# Minibinder design against the NPR1 BTB domain

The target was the BTB domain of NPR1 (BTB/POZ domain and ankyrin repeat-containing protein) from Malus hupehensis.

Target sequence: SDADIVVEGIPVGVHRCILASRSGFFRELFKREKGSSGKEDRPKYCMSDFLPYGDVGYEAFLVFLSYVYTGKLKPSP

Starting binder: HRRRQRLRIIRMILRILRRIARRNPRYERLVEKLERLREATEDDRREAFRDFLRDFREVAAEDDDDDDGGALAFLRELIRIFAAFLAQ

Modelled complex:
Amino acid sequence: SDADIVVEGIPVGVHRCILASRSGFFRELFKREKGSSGKEDRPKYCMSDFLPYGDVGYEAFLVFLSYVYTGKLKPSP
Amino acid sequence: HRRRQRLRIIRMILRILRRIARRNPRYERLVEKLERLREATEDDRREAFRDFLRDFREVAAEDDDDDDGGALAFLRELIRIFAAFLAQ
């Protein structure tokens, strides 16, 4: 992974190229924002800065990422 | 398990949609339809979703995605995921 998306204060490591290819929201976000780390090699993107609805929901965000990465919903046992 | 994940996604959709509706009253009816969809029984859920989606497409077709840093764009993506839950 090459970046962190921070949800509820928890960093979630992602690949910007995968997100940008499969999410227009993140594609535009990565174009206009460089992350909050300054000069470090790993930018951080705090979701509350971009969707100020309070908590986006960490577990809901993981469902979103799972679908974006695999094209499948996470199976239940 | 699938029901819990579906409810998490629809709650996030509702949060975003309510924010949009505060600034754009055209979305108020969509909020109401999504609340109906959230509470729909298994037998009614697909119809409720089609009803919501029909109105959403009509209302959102005239909007710019720039409001709230792309909230409408993210909302569209979440709706696609919810549709995938209904297809299973």
């Amino acid at each position: 992974s090459d970046a962190d998306i921070v949800v509820e204060g928890i960093p979630v490591g992602v690949h910007r190229c995968i997100l940008a290819s499969r999410s227009g929201f993140f594609r535009e976000l990565f174009k206009r924002e460089k992350g909050s780390s300054g000069k470090e090699d790993r930018p951080k993107y705090c979701m509350s800065d971009f969707l100020p609805y309070g908590d986006v929901g960490y577990e809901a965000f993981l469902v979103f990422l799972s679908y974006v990465y695999t094209g499948k919903l996470k199976p239940s046992p | 398990h699938r029901r819990r994940q579906r409810l998490r996604i629809i709650r996030m959709i509702l949060r975003i949609l309510r924010r949009i509706a505060r600034r754009n009253p055209r979305y108020e009816r969509l909020v109401e339809k999504l609340e109906r969809l959230r509470e729909a029984t298994e037998d009614d859920r697909r119809e409720a979703f089609r009803d919501f989606l029909r109105d959403f497409r009509e209302v959102a077709a005239e909007d710019d995605d720039d409001d709230d840093g792309g909230a409408l764009a993210f909302l569209r993506e979440l709706i696609r995921i919810f549709a995938a839950f209904l297809a299973q």

All structures here were predicted, and every statement about binding was computed from them rather than measured.

Step 1. Predicted consequence of p.Arg19Tyr and p.Ile81Tyr: greatly weakened binding relative to the starting binder, which remained the template (the best design so far). The binder's Arg19, in helix 1, had rested on target Tyr53, and its Ile81, in helix 4, on target Phe64 and Tyr67. The variant could not be placed reliably, so crowding by the new rings was only a possibility.

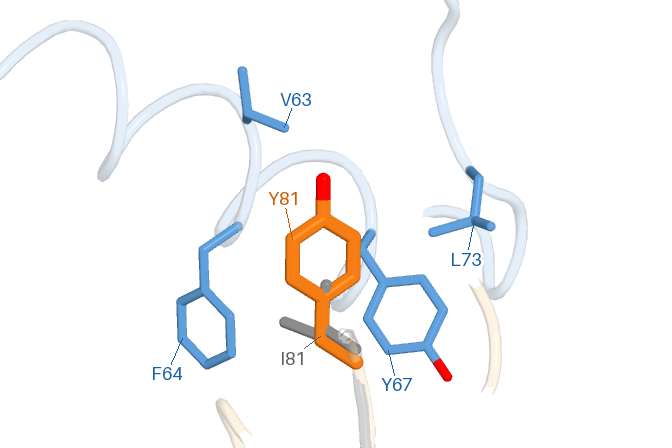
The p.Ile81Tyr swap by target Val63, Phe64, Tyr67 and Leu73, with the old side chain gray, the new one orange and target residues blue. Throughout, dashed lines are the polar contacts of just the one model drawn; a bond that most other predictions lack is treated as absent in the text.

Step 2. For p.Arg8Leu with p.Glu77Phe, the direction of predicted binding was steeply downward, and both were dropped. Binder Arg8 (helix 1) had lain against target Glu59 and Ala60. Binder Glu77 (helix 4) had hydrogen-bonded to target Ser23 and the backbone of Gly24 and Phe25. No dependable complex emerged, plausibly because phenylalanine cannot replace those bonds.

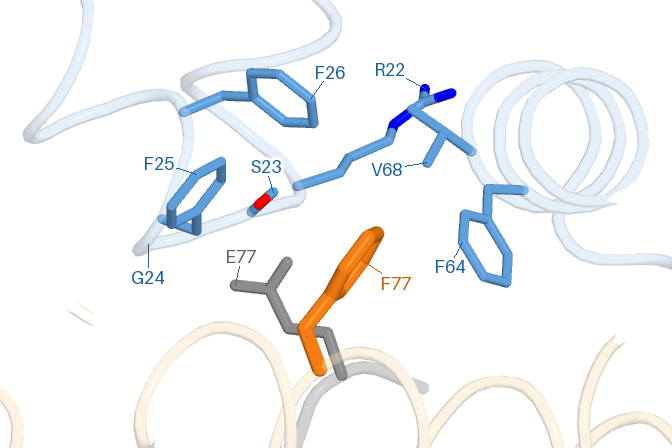
The p.Glu77Phe swap beside target Ser23, Gly24, Phe25 and Phe64.

Step 3. Modelled affinity with p.Met12Gln and p.Gly69Arg: an improvement over the template, so both were kept. In helix 1, Gln12 retained methionine's packing on target Val56 and Ala60, while its amide added hydrogen bonds to the backbone of Asp55 and Gly57. In helix 4, Gly69 had grazed target Phe25 and Arg32, and Arg69 found no stable partner. The new bonds offered a likely explanation, though neither swap was tested alone.

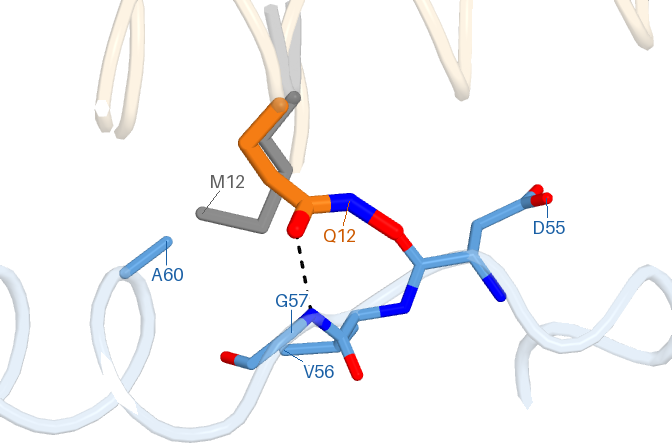
The p.Met12Gln swap with target Asp55, Val56, Gly57 and Ala60.

Step 4. The swap p.Ala71Asn yielded a binder predicted to be about equivalent to the template, which stayed unchanged. Ala71, in helix 4, had only brushed target Leu51. Asn71 packed against Leu51 and Tyr53, and binder Arg80 reached target Leu73, but the extra contact brought no clear benefit.

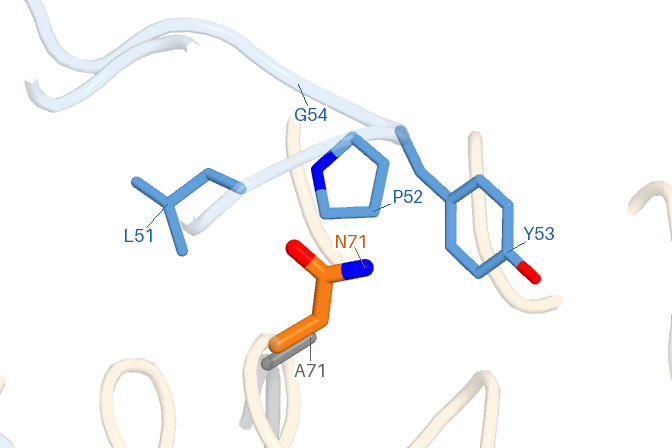
The p.Ala71Asn swap near target Leu51, Pro52 and Tyr53.

Step 5. After p.Glu77Trp and p.Ala84Leu, the expected affinity was much lower, and the pair was discarded. Tryptophan removed the carboxylate that had bonded to the target's Ser23–Phe25 segment, while leucine enlarged a helix 4 residue already touching target Tyr67. Either could have spoiled the fit, and the modelled placement was too uncertain to tell.

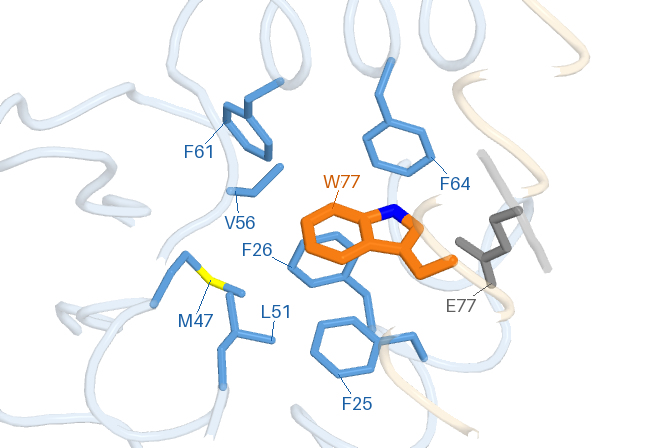
The p.Glu77Trp swap with target Phe25, Met47, Leu51 and Phe64.

Step 6. Computed consequence of p.Ile9Leu and p.Phe74Arg: severely weakened binding, with neither swap retained. Binder Ile9 (helix 1) had contacted target Val63. Binder Phe74 (helix 4) had sat among target Phe25, Met47, Leu51, Val56 and Phe64. No trustworthy arrangement was found, consistent with the cost of burying a charge in such an oily pocket.

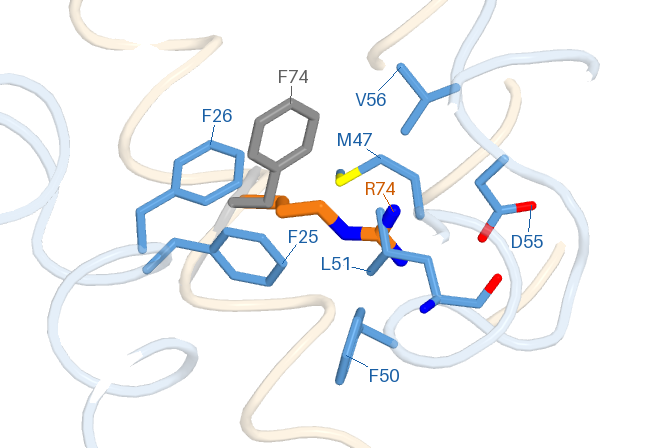
The p.Phe74Arg swap, laid onto the template's pose, near target Phe25, Met47, Leu51 and Val56.

Step 7. With p.Ala73Leu and p.Ile81Phe, predicted binding moved sharply downward, and the template stood. Binder Ala73 (helix 4) had scarcely reached target Phe25, while Ile81 had packed on target Phe64 and Tyr67. As in step 1, a variant with a ring at position 81 lacked a convincing placement, although a second swap again clouded the cause.

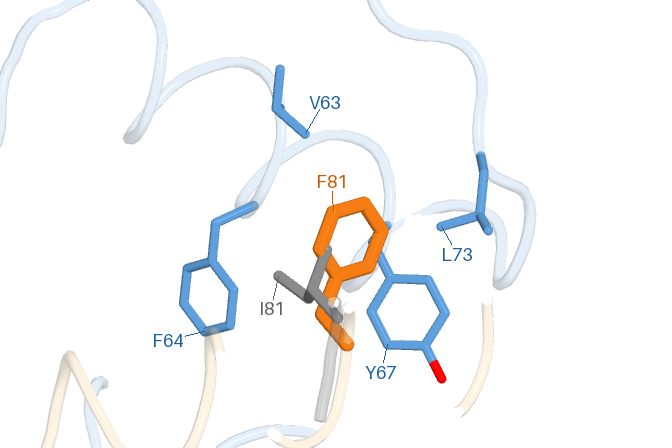
The p.Ile81Phe swap beside target Val63, Phe64, Tyr67 and Leu73.

Step 8. Modelled affinity with p.Glu77Asp: a large improvement, making this the new template. Asp77 kept the hydrogen bonds to target Ser23 and the Gly24 and Phe25 backbone, and also packed on Phe64. Binder Arg80 gained bonds to the backbone of target Arg22 and Lys74 and packing on Leu73, while binder Phe85 left target Val63. Shortening the acid by one carbon may have let helix 4 settle closer without sacrificing its polar anchor.

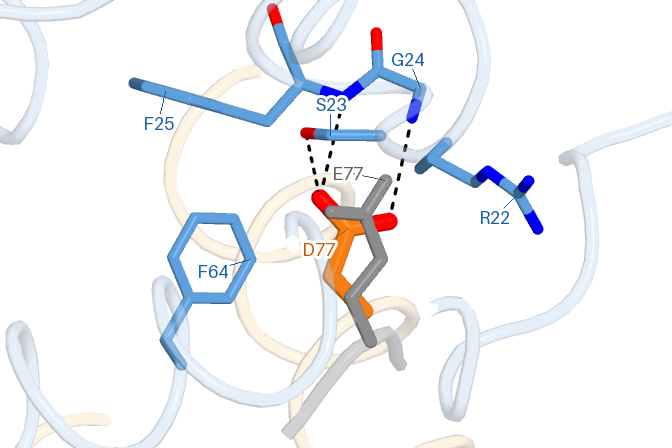
The p.Glu77Asp swap with target Ser23, Gly24, Phe25 and Phe64.

Step 9. Applied to the template, p.Phe74Gln and p.Ile81Met yielded a far looser binder in the prediction and were set aside. Glutamine put a polar amide in place of the ring that had filled the target's hydrophobic pocket. Flexible methionine replaced the branched isoleucine lying on target Phe64, Tyr67 and Leu73. The complex was poorly defined, perhaps because both patches lost their fit.

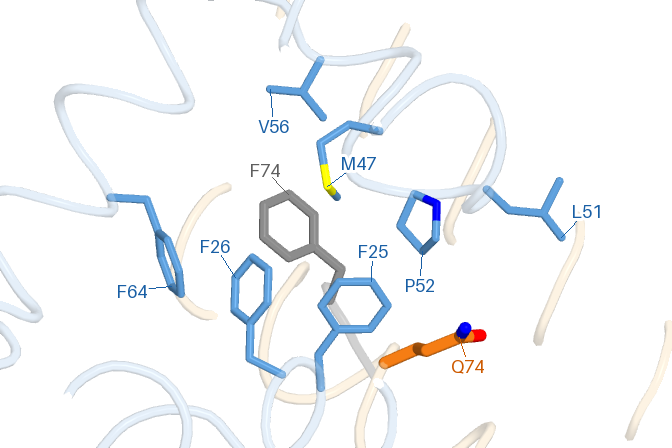
The p.Phe74Gln swap near target Phe25, Met47, Leu51, Val56 and Phe64.

Step 10. After p.Asp67Glu and p.Ile81Ser, computed affinity was far lower, and neither was adopted. Binder Asp67 (helix 4) had made only glancing contact with target Pro52 and Tyr53. No reliable model showed the new contacts, but small, polar serine seemed unlikely to cover target Phe64, Tyr67 and Leu73 as isoleucine had.

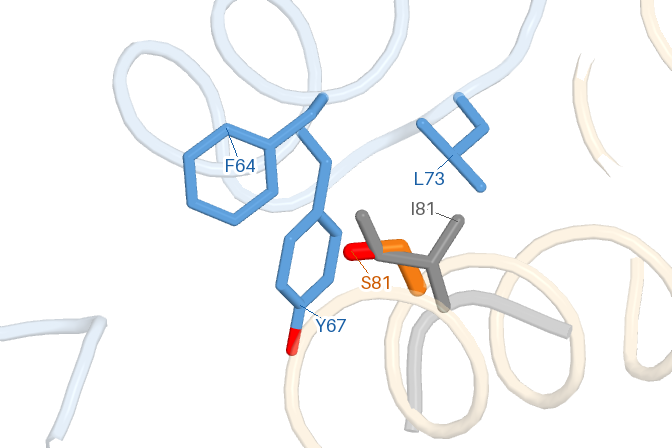
The p.Ile81Ser swap facing target Phe64, Tyr67 and Leu73.

Step 11. Predicted consequence of p.Asp77Ile and p.Leu78Val: much weaker binding, leaving the template as it was. Binder Leu78 had just skimmed target Phe64, whereas Asp77 had hydrogen-bonded to the target's Ser23–Phe25 segment. The variant had no well-supported position on the target. Isoleucine's side chain cannot form those bonds, and two new beta-branched residues might also have strained helix 4.

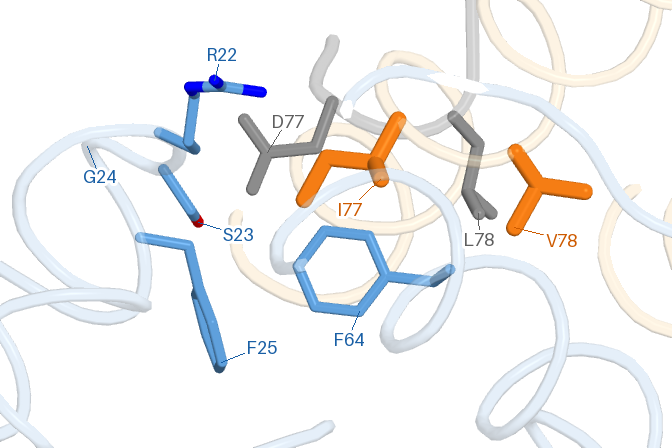
The p.Asp77Ile and p.Leu78Val swaps by target Ser23, Gly24, Phe25 and Phe64.

Step 12. For p.Ala73Ile with p.Arg80Asp, the direction of modelled binding was downward, and both were left out. Ile73 extended alanine's contact with target Phe25 to Gly24. Arg80 had bonded to the backbone of target Arg22 and Lys74 and packed on Leu73 and Ser76, but Asp80 held no lasting contact. Binder Arg15 also lost its bond to the target's Asp55 backbone. A short acid probably could not replace arginine's reach and hydrogen-bond donors.

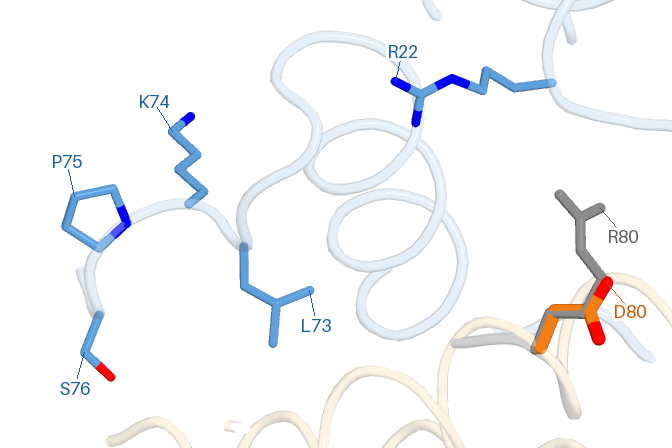
The p.Arg80Asp swap near target Arg22, Leu73, Lys74 and Ser76.

Step 13. Expected affinity with p.Ala71Trp and p.Phe85Ile: no real departure from the template, which was retained. Trp71 added target Leu51 to alanine's contact with Tyr53, and Ile85 (helix 4) lay on target Tyr67 as phenylalanine had. Binder Gln5 gained a hydrogen bond to that Tyr67, while binder Ile20 left target Tyr53. Both swapped positions appeared to tolerate a change in size.

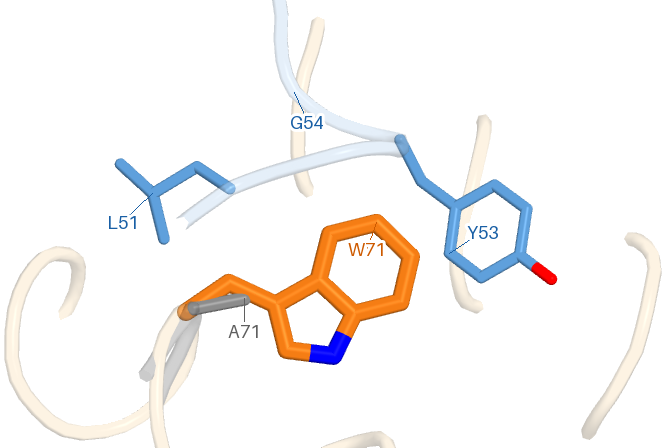
The p.Ala71Trp swap beside target Leu51, Tyr53 and Gly54.

Step 14. Together, p.Gly70Met and p.Ala71Thr yielded a binder predicted to be tighter, and it became the template. Gly70 (helix 4) had hardly reached the target, whereas Met70 packed on its Phe25, Glu28, Leu29, Arg32 and Phe50. Thr71 stayed on target Tyr53, joined by binder Asp68, and binder Asp77 reached target Leu73. Binder Gln12, Arg15 and Arg19 lost contacts with target Asp55. Filling a vacant, partly hydrophobic patch may have outweighed those losses, though methionine's share was not isolated.

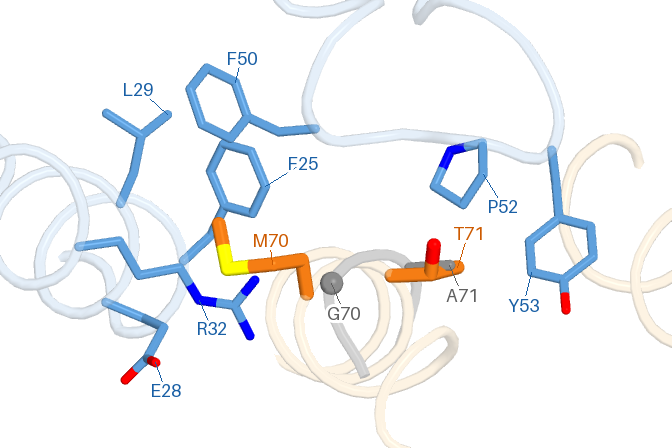
The p.Gly70Met and p.Ala71Thr swaps with target Phe25, Leu29, Arg32, Phe50 and Tyr53.

Step 15. After p.Gln5Arg and p.Thr71Asn, predicted affinity was lower, so neither was carried forward. Arg5 (helix 1) touched target Val63 as glutamine had. Asn71 contacted target Pro52 instead of Tyr53, and binder Ile20 and Asp68 also lost hold of that tyrosine. This suggested that the contacts around Tyr53 mattered, since Asn71 had been harmless in step 4, where it touched the ring.

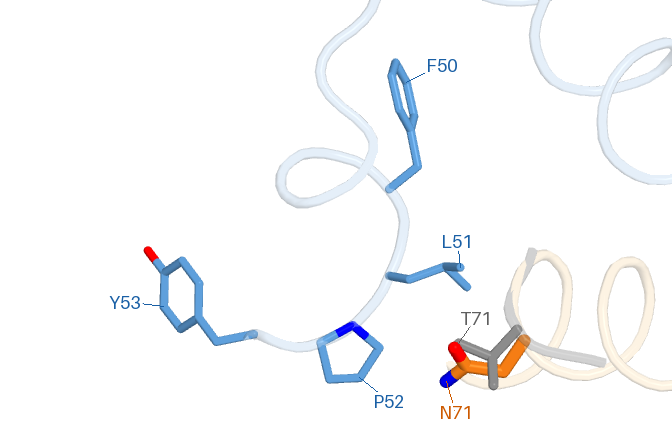
The p.Thr71Asn swap near target Leu51, Pro52 and Tyr53.

Step 16. Computed consequence of p.Arg8Ile and p.Ala73Ile: roughly preserved binding, with no change of template. Ile8 gave up arginine's salt bridge to target Glu59 but packed on Glu59, Ala60 and Val63, and binder Arg4 took over the bridge. Ile73 spread from target Phe25 to Gly24 and Glu28, and binder Arg80 bonded to target Ser76. The apparent tolerance of Ile73 made p.Arg80Asp the likelier cause of the decline in step 12.

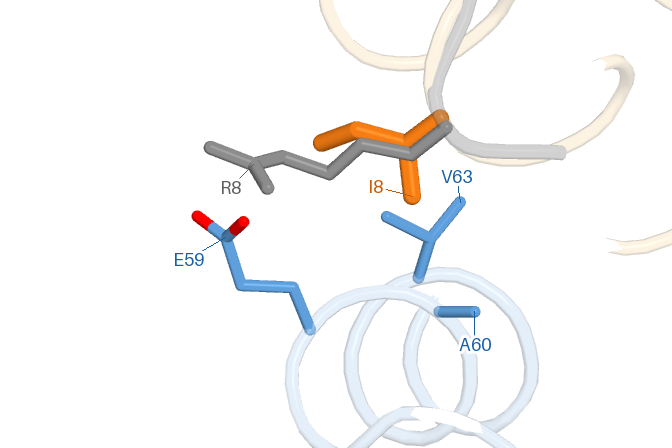
The p.Arg8Ile swap against target Glu59, Ala60 and Val63.

Step 17. With p.Ile9Leu and p.Leu78Lys, modelled binding went steeply downward, and the pair was rejected. Leu9 left target Val63 and only grazed Leu73, while Lys78 pressed on target Phe64, which leucine had merely brushed. The binder shifted: its Gln5, Arg8 and Gln12 lost packing on target Val63, Glu59 and Val56, respectively. New polar contacts, including binder Arg19 with target Asp55, did not compensate. A charge beside Phe64, or the altered branching at position 9, could have displaced it.

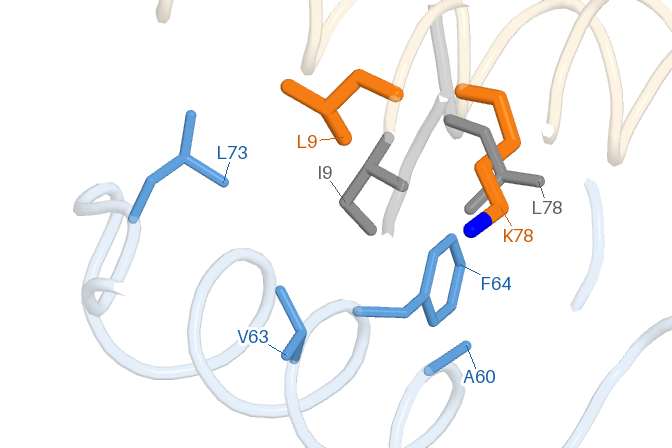
The p.Ile9Leu and p.Leu78Lys swaps near target Ala60, Val63, Phe64 and Leu73.

Step 18. Predicted affinity with p.Gln5Tyr and p.Gln12Tyr: a large decline from the template, so both were dropped. Tyr5 still lay on target Val63. Tyr12 packed on target Tyr53 and Val56 but lost glutamine's contact with Ala60 and its bond to the Gly57 backbone. Binder Ile9 left target Val63 and binder Asp68 left target Tyr53, although binder Ala84 and Phe85 gained packing. The ring at position 12 may have been too bulky for that loop.

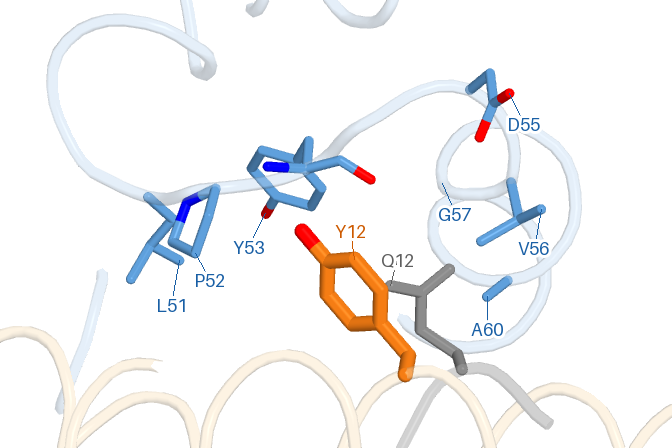
The p.Gln12Tyr swap with target Tyr53, Val56, Gly57 and Ala60.

The best design was the template from step 14, carrying p.Met12Gln, p.Gly69Arg, p.Gly70Met, p.Ala71Thr and p.Glu77Asp. It was predicted to bind far better than the starting binder, through a confidently modelled interface.

Final binder: HRRRQRLRIIRQILRILRRIARRNPRYERLVEKLERLREATEDDRREAFRDFLRDFREVAAEDDDDDDRMTLAFLRDLIRIFAAFLAQ

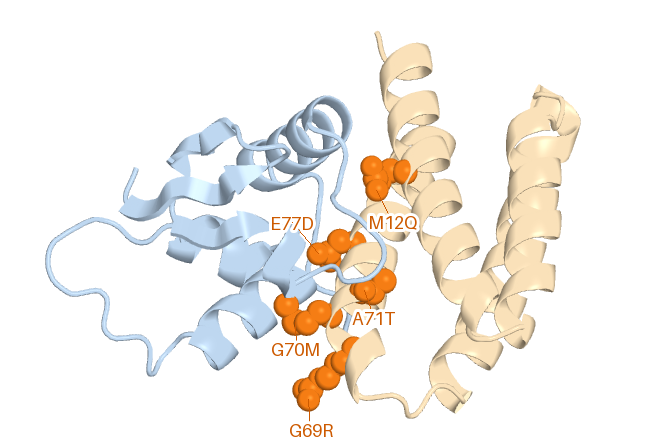
The final complex, with the target pale blue, the binder pale orange and the side chains that differ from the start as orange spheres.

The predictions favored hydrophobic packing from binder helix 4: aromatic Phe74 in the pocket of target Phe25, Met47, Leu51, Val56 and Phe64, branched Ile81 against target Phe64, Tyr67 and Leu73, and long Met70 reaching target Leu29 and Phe50. The clearest preference, and the only gain traced to a single swap, was for a short acid at binder position 77, bonded to the target's Ser23–Phe25 segment. Nearby, the models favored a long donor, Arg80, toward the target's Lys74 backbone. They also favored Gln12's amide at the target's Gly57 backbone, Ile9 on target Val63, and binder Ile20, Asp68 and Thr71 around target Tyr53.

Extra bulk at binder positions 71 and 73 brought no clear predicted gain. The changes to avoid, all inferred from paired swaps, were polar or charged residues at binder position 74, hydrophobic ones at 77, any tested replacement of Ile81, an acid at 80, lysine at 78, leucine at 9 and a large ring at 12.